An exposed β-sheet poses a double problem for a binder: backbone groups along its edges need hydrogen-bond partners, while the side chains between them need a complementary cover. On this bacterial gluconolactonase, of which the sequence shown may be only one domain, the site also mixes aliphatic and aromatic residues with arginines. All structures and binding effects described here are plausible predictions, and none has been measured.

The target sequence is: MVNGRDFAKLEFGVPDGLRVDAKGHVWCSGGEAVHVFHPDGTLLGRIRVPEEVANLCFGGPRGNRLFIAATTSVYAIYVNAKAPS

The starting design, a 64-residue minibinder, is: MISVEIVNKGGKIIQNSTTKDEKPSDEELERIMEEYEEKYPDMDLLILIVEEEGKYKIIFVAFN

Co-folded model of the target and the binder:
Amino acid sequence: MVNGRDFAKLEFGVPDGLRVDAKGHVWCSGGEAVHVFHPDGTLLGRIRVPEEVANLCFGGPRGNRLFIAATTSVYAIYVNAKAPS
Amino acid sequence: MISVEIVNKGGKIIQNSTTKDEKPSDEELERIMEEYEEKYPDMDLLILIVEEEGKYKIIFVAFN
């Protein structure tokens, strides 16, 4: 899909996994990063990770821990976001 | 090393980080995140807490 009504386009990397948080932001793997999009598809920023990211998920007892599955490692960070209820 | 990169569209960016020696509890992390959200209610926020070498780095970015 090249043009049209796409939600968003990555500037680099190939999307492999994504999660939507409780506020509607989209967190998407691509290259050595997790790309974070506003619900309207606007790219807000990236979490840079030192290797290719394959997948991600929200977890932890409060749902605010982002697990980032990369090439050789799983990174875990706390974020100001959580999975929907 | 994990870091944050913000796409700026000509707006304001407030970026900060601090390091703590001890792992915050889940309740303390929630309070920290709520505190930043209350301080900047009209901006987009990205707050990360990253463990590096036994210390905890809080990366805060507010932008509009």
């Amino acid at each position: 899909m090249v043009n049209g009504r796409d939600f968003a386009k990555l500037e680099f990397g190939v999307p492999d996994g994504l999660r939507v948080d409780a506020k509607g932001h989209v967190w998407c793997s691509g290259g050595e990063a997790v790309h974070v999009f506003h619900p309207d598809g606007t790219l807000l920023g990236r979490i840079r990770v030192p290797e290719e990211v394959a997948n991600l998920c929200f977890g932890g007892p409060r749902g605010n821990r982002l697990f980032i599955a990369a090439t050789t490692s799983v990174y875990a960070i706390y974020v100001n976001a959580k999975a929907p209820s | 090393m994990i870091s944050v990169e913000i796409v700026n569209k000509g707006g304001k960016i407030i970026q900060n980080s601090t390091t703590k020696d001890e792992k915050p509890s889940d309740e303390e992390l929630e309070r920290i995140m709520e505190e930043y959200e209350e301080k900047y209610p009209d901006m987009d926020l990205l707050i990360l807490i990253v463990e590096e070498e036994g210390k905890y780095k809080i990366i805060f970015v507010a932008f509009n």

Each round alters the reference, the best design so far, and is judged against it. Swaps always name binder residues.

The first round makes Met33Leu/Leu48Trp. The helical Met33 lies against the target's Tyr78, Val79 and Asn80, and Leu48, in the third strand, against the target's Ile47 and Ile77. Predicted binding is far weaker. The complex cannot be modelled reliably, so contacts offer no explanation, although tryptophan may simply be too bulky.

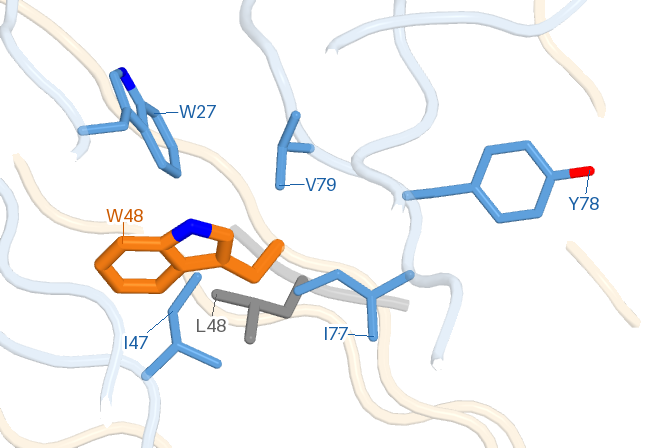
Leu48Trp near the target's Trp27, Ile47 and Ile77, with the old side chain gray, the new one orange and target residues blue. Only one of the repeated predictions is pictured each time, with dashes for its possible hydrogen bonds; only those that persist from model to model count as bonds in the text.

Ile47Val shortens a third-strand residue that rests on the target's Asn80 and pairs with its backbone. The swap is predicted to be harmful. Valine still touches Asn80, but the backbone pairing goes, as do the binder's contacts from Met33 to target Val79 and from Val50 to target Ile77. The smaller side chain probably seats the strand less well.

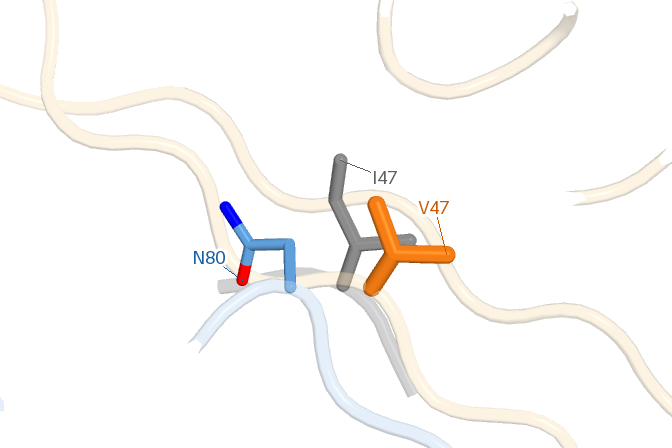
Ile47Val beside the target's Asn80.

Leu29Val/Ile47Phe alters the same position along with a helix residue touching the target's Tyr78. The modelled interaction gets weaker. Both new residues keep their partners, and binder Asp26 even gains a hydrogen bond to Tyr78, so the contacts leave the loss unexplained.

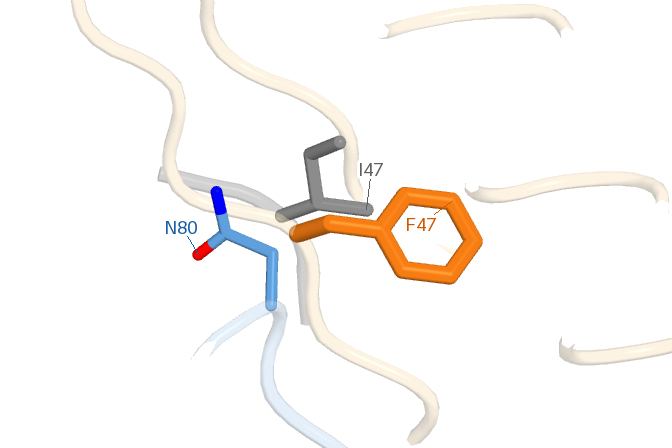
Ile47Phe with Asn80 of the target.

Asp44Leu/Leu45Ile changes the start of the third strand, where the aspartate only grazes the target's Leu44 and the leucine's backbone bonds to the target's Asn80. The pair is computed to be highly favorable and gives a new reference. Binder Leu44 covers the target's His25 and Trp27, and Ile45 takes over the pairing with Asn80 from binder Ile47, suggesting that the strand slides by two residues. Elsewhere, binder Ile2 reaches target Ile47 and Val49, and binder Asn8 pairs with the target's Leu44 backbone. Placing a hydrocarbon against rings plausibly helps, but neither swap is tested alone.

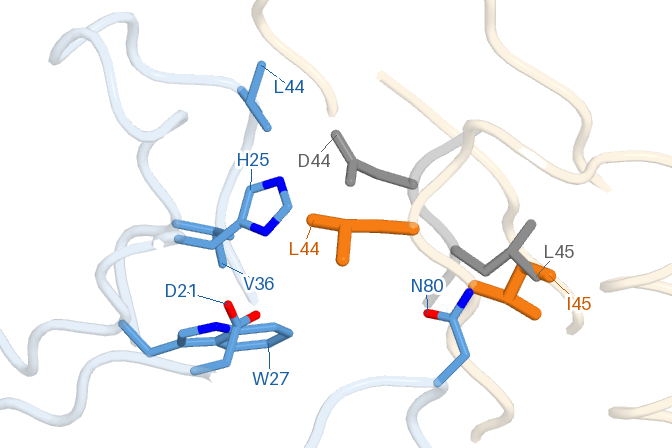
Asp44Leu/Leu45Ile near the target's His25, Trp27 and Asn80, with the old binder laid onto the new pose.

Asn8Gly strips the side chain from a loop residue that both leans on and pairs with the target's Leu44. Predicted binding is weaker. The backbone bond survives, but neither position 8 nor binder Val7 now packs against that leucine, perhaps because glycine loosens the loop.

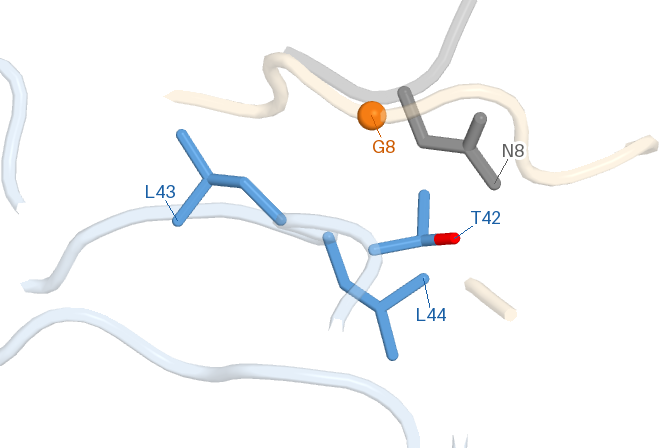
Asn8Gly alongside the target's Thr42, Leu43 and Leu44.

In the fourth strand, Phe63Met replaces a ring that also touches the target's Leu44. The swap is predicted to be harmless, with no clear gain, and the reference stands. Methionine makes the same contact, so aromaticity seems dispensable.

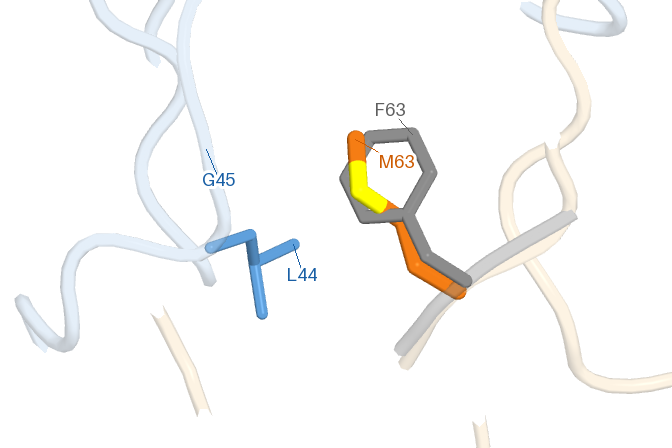
Phe63Met by the target's Leu44 and Gly45.

Asp26Glu/Leu44Glu changes the helix residue hydrogen-bonded to the target's Tyr78 and the leucine covering the target's His25 and Trp27. The modelled interaction gets much weaker. Glu26 keeps the hydrogen bond, whereas Glu44 scarcely reaches His25 and leaves Trp27. Putting a charge in place of nonpolar cover is the likelier cause.

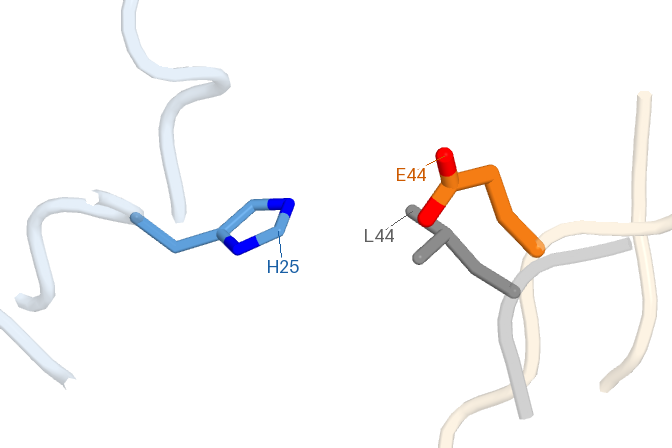
Leu44Glu and the target's His25, with the old binder superposed on the new pose.

Glu30Asn replaces a helix residue that lies against the target's Arg62 and forms a salt bridge with it. This is predicted to be helpful and is carried forward. Asparagine still touches Arg62, adds packing on target Tyr78 and hydrogen-bonds to target Asn64. A short, neutral polar group apparently suits this spot better than an exposed ion pair.

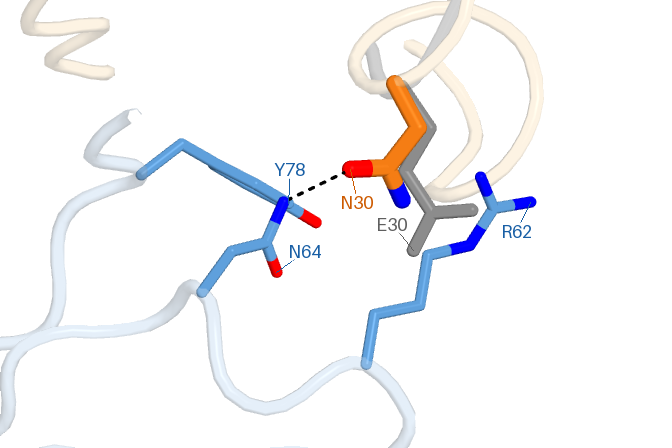
Glu30Asn among the target's Arg62, Asn64 and Tyr78.

Ile45Tyr alters the residue that now pairs with and rests on the target's Asn80. It is computed to be very unfavorable. The Asn80 contacts persist, but binder Asn30 leaves target Tyr78, binder Glu34 loses its salt bridge to target Arg62, and binder Leu44 leaves target His25. The large ring may displace both helix and strand.

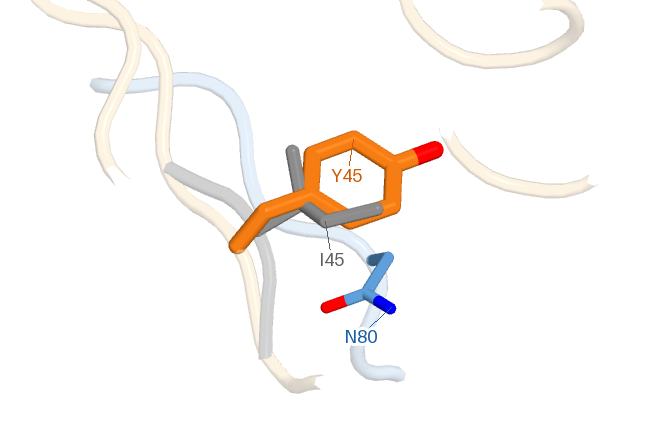
Ile45Tyr next to the target's Asn80.

Val7Trp/Met33Val changes a loop residue touching the target's Leu43 and Leu44, and the methionine spanning the target's Tyr78 to Asn80. Predicted binding becomes weaker. Tryptophan keeps the backbone pairing but packs on target Arg46 instead of Leu44, while Val33 reaches only Asn80. Either loss of nonpolar contact could be responsible.

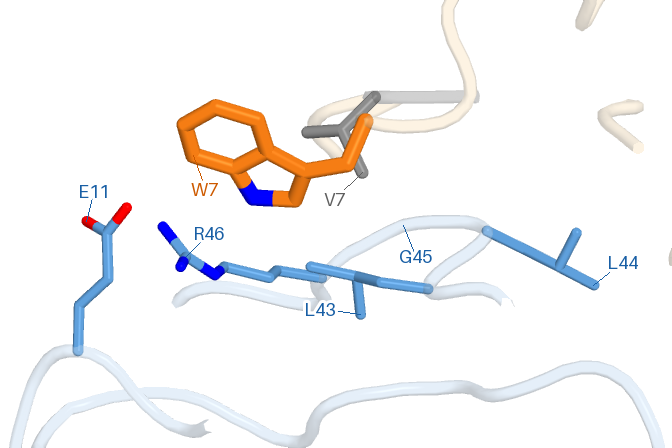
Val7Trp near the target's Leu43, Leu44 and Arg46.

Val7Lys/Asp26Glu revisits that valine and the aspartate bonded to the target's Tyr78. Predicted binding is essentially unchanged, and the swaps are not kept. Lysine retains the backbone pairing and lies along target Leu43, Gly45 and Arg46, despite the arginine's like charge, while Glu26 packs on Tyr78. This tolerance supports blaming Leu44Glu for the earlier loss.

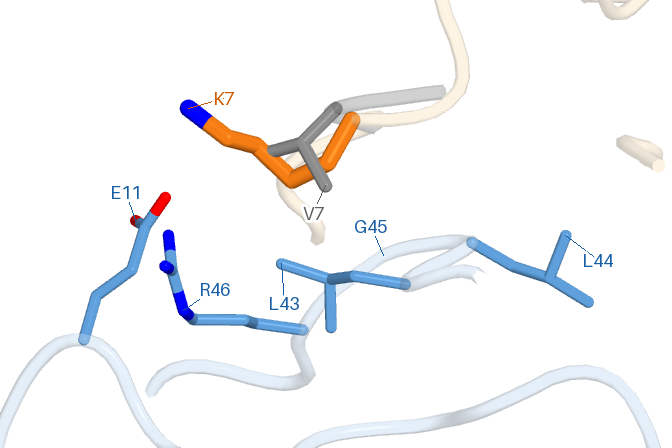
Val7Lys beside the target's Leu43, Gly45 and Arg46.

Ile47Val returns in a new setting, since the binder's isoleucine now pairs with and packs on the target's Tyr78. It is again computed to be unfavorable. Valine holds the backbone bond but loses the packing, so isoleucine's extra carbon appears useful in both alignments.

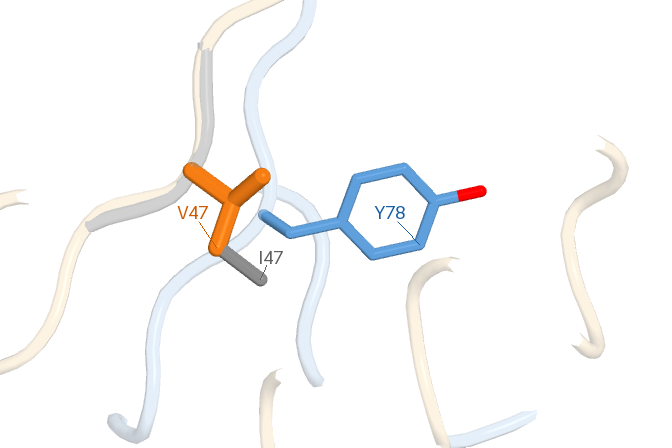
Ile47Val with the target's Tyr78.

Ile6Pro/Leu46Ile changes a first-strand residue that just brushes the target's Leu44 and Gly45, and a third-strand residue touching the target's Trp27 and Val79. The modelled interaction gets stronger, and this design becomes the reference. Proline remains peripheral, Ile46 turns to target Ile47, and binder Leu48 gains contact with target Ile77, although binder Ile47 stops packing on target Tyr78. Proline may stiffen the backbone and isoleucine favors strands, but their contributions cannot be separated.

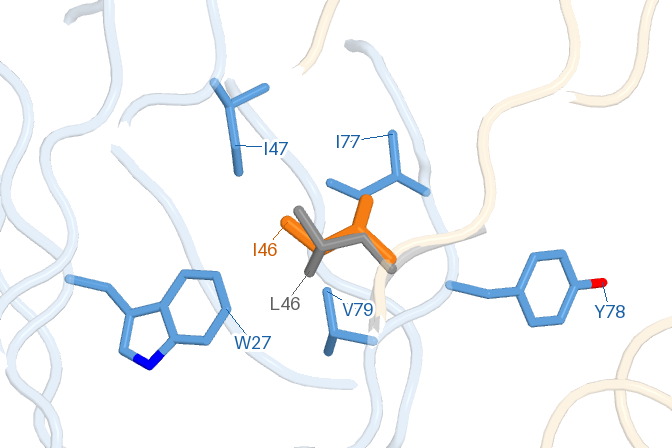
Leu46Ile amid the target's Trp27, Ile47 and Val79.

Asn8Met/Leu44Asn replaces the asparagine paired with the target's Leu44 and the binder leucine now touching the target's His25 and Leu44. The combination is predicted to be harmful. Met8 makes no lasting contact, and Asn44 trades packing for a hydrogen bond to His25. Both changes may contribute, as each fits an earlier loss at its position.

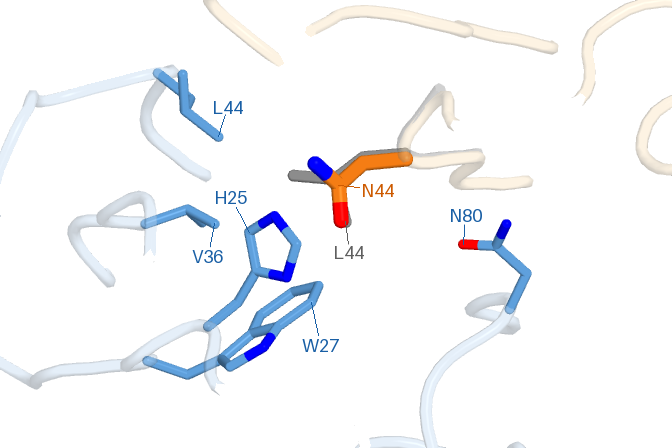
Leu44Asn near the target's His25, Trp27 and Leu44.

Ser3Thr/Glu5Asp acts on the first strand, where these residues pair with the backbones of the target's Arg48 and Arg46, respectively, and the glutamate forms salt bridges with both. The effect is computed to be neutral, leaving the reference in place. The backbone bonds persist and aspartate bridges only to Arg48, which suggests that reaching both arginines is unnecessary.

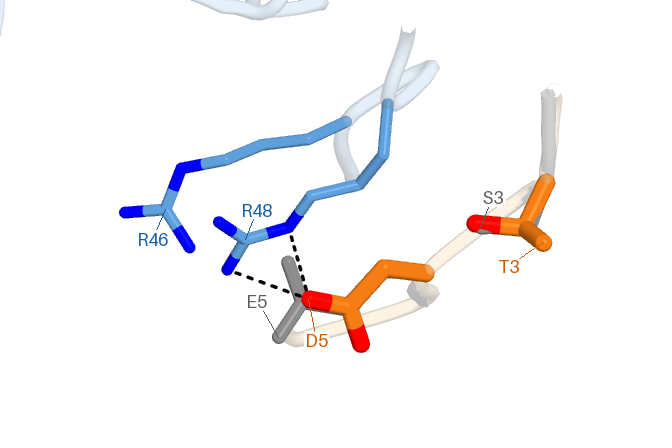
Ser3Thr/Glu5Asp opposite the target's Arg46 and Arg48.

Asn30Thr alters the residue contacting the target's Arg62, Asn64 and Tyr78. It is predicted to be harmless but no improvement, so asparagine stays. Threonine gives up Tyr78 yet keeps the Arg62 contact and the hydrogen bond to Asn64, which is probably the more valuable interaction.

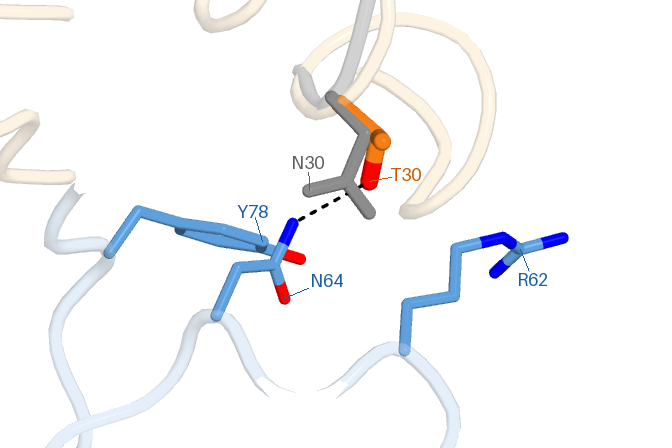
Asn30Thr by the target's Arg62, Asn64 and Tyr78.

Ser3Gly/Phe63Ile changes the serine paired with the target's Arg48 and the ring on the target's Leu44. The modelled interaction gets weaker. Both contacts remain, but binder Leu44 leaves target His25 and binder Ile46 leaves target Ile47. Glycine's flexibility or isoleucine's shape could be unsettling the sheet.

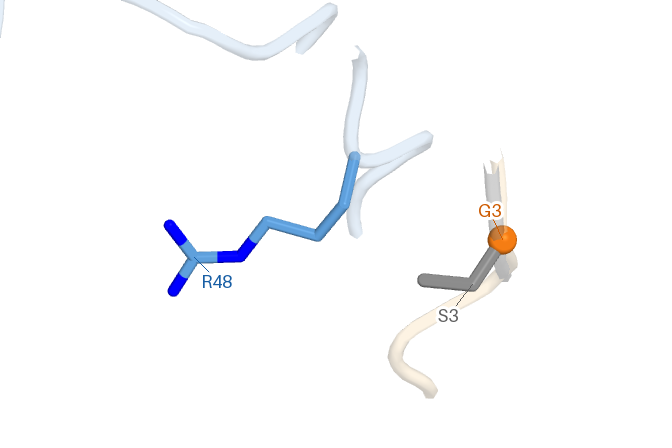
Ser3Gly facing the target's Arg48.

The best design overall carries Ile6Pro/Glu30Asn/Asp44Leu/Leu45Ile/Leu46Ile. Its interface is modelled with confidence, and its predicted binding is far stronger than that of the starting design.

Its sequence is: MISVEPVNKGGKIIQNSTTKDEKPSDEELNRIMEEYEEKYPDMLIIILIVEEEGKYKIIFVAFN

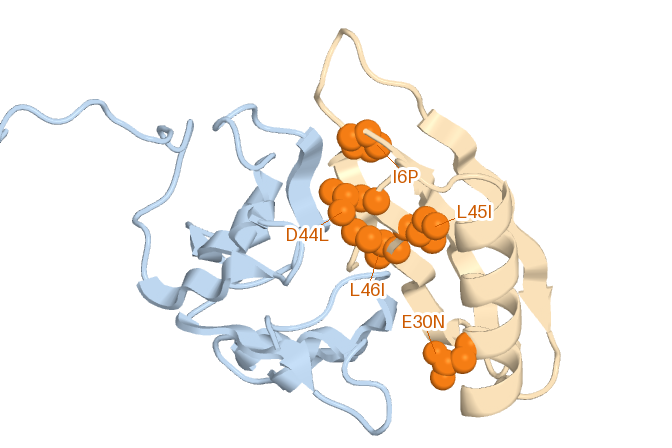
The final complex, with the target pale blue, the binder pale orange and side chains that differ from the start as orange spheres.

The predictions favor a binder that pairs with two stretches of target backbone: binder positions 3, 5, 7 and 8 with the target's Leu44 to Arg48, and binder positions 45 and 47 with the target's Asn80 and Tyr78. They favor aliphatic side chains from binder position 44 to 48, especially leucine at 44 and isoleucine at 45 and 47. The binder's helix does best with a short, neutral hydrogen-bonding residue at 30, facing the target's Asn64, and retains methionine at 33. Asparagine suits position 8, either acid serves at 5 beside the target's arginines, and phenylalanine or methionine serves at 63. Tyrosine at 45, valine at 47 and glycine at 8 are best avoided. So, on the less certain evidence of paired swaps, are polar residues at 44, large rings at 47 or 48, and glycine at 3.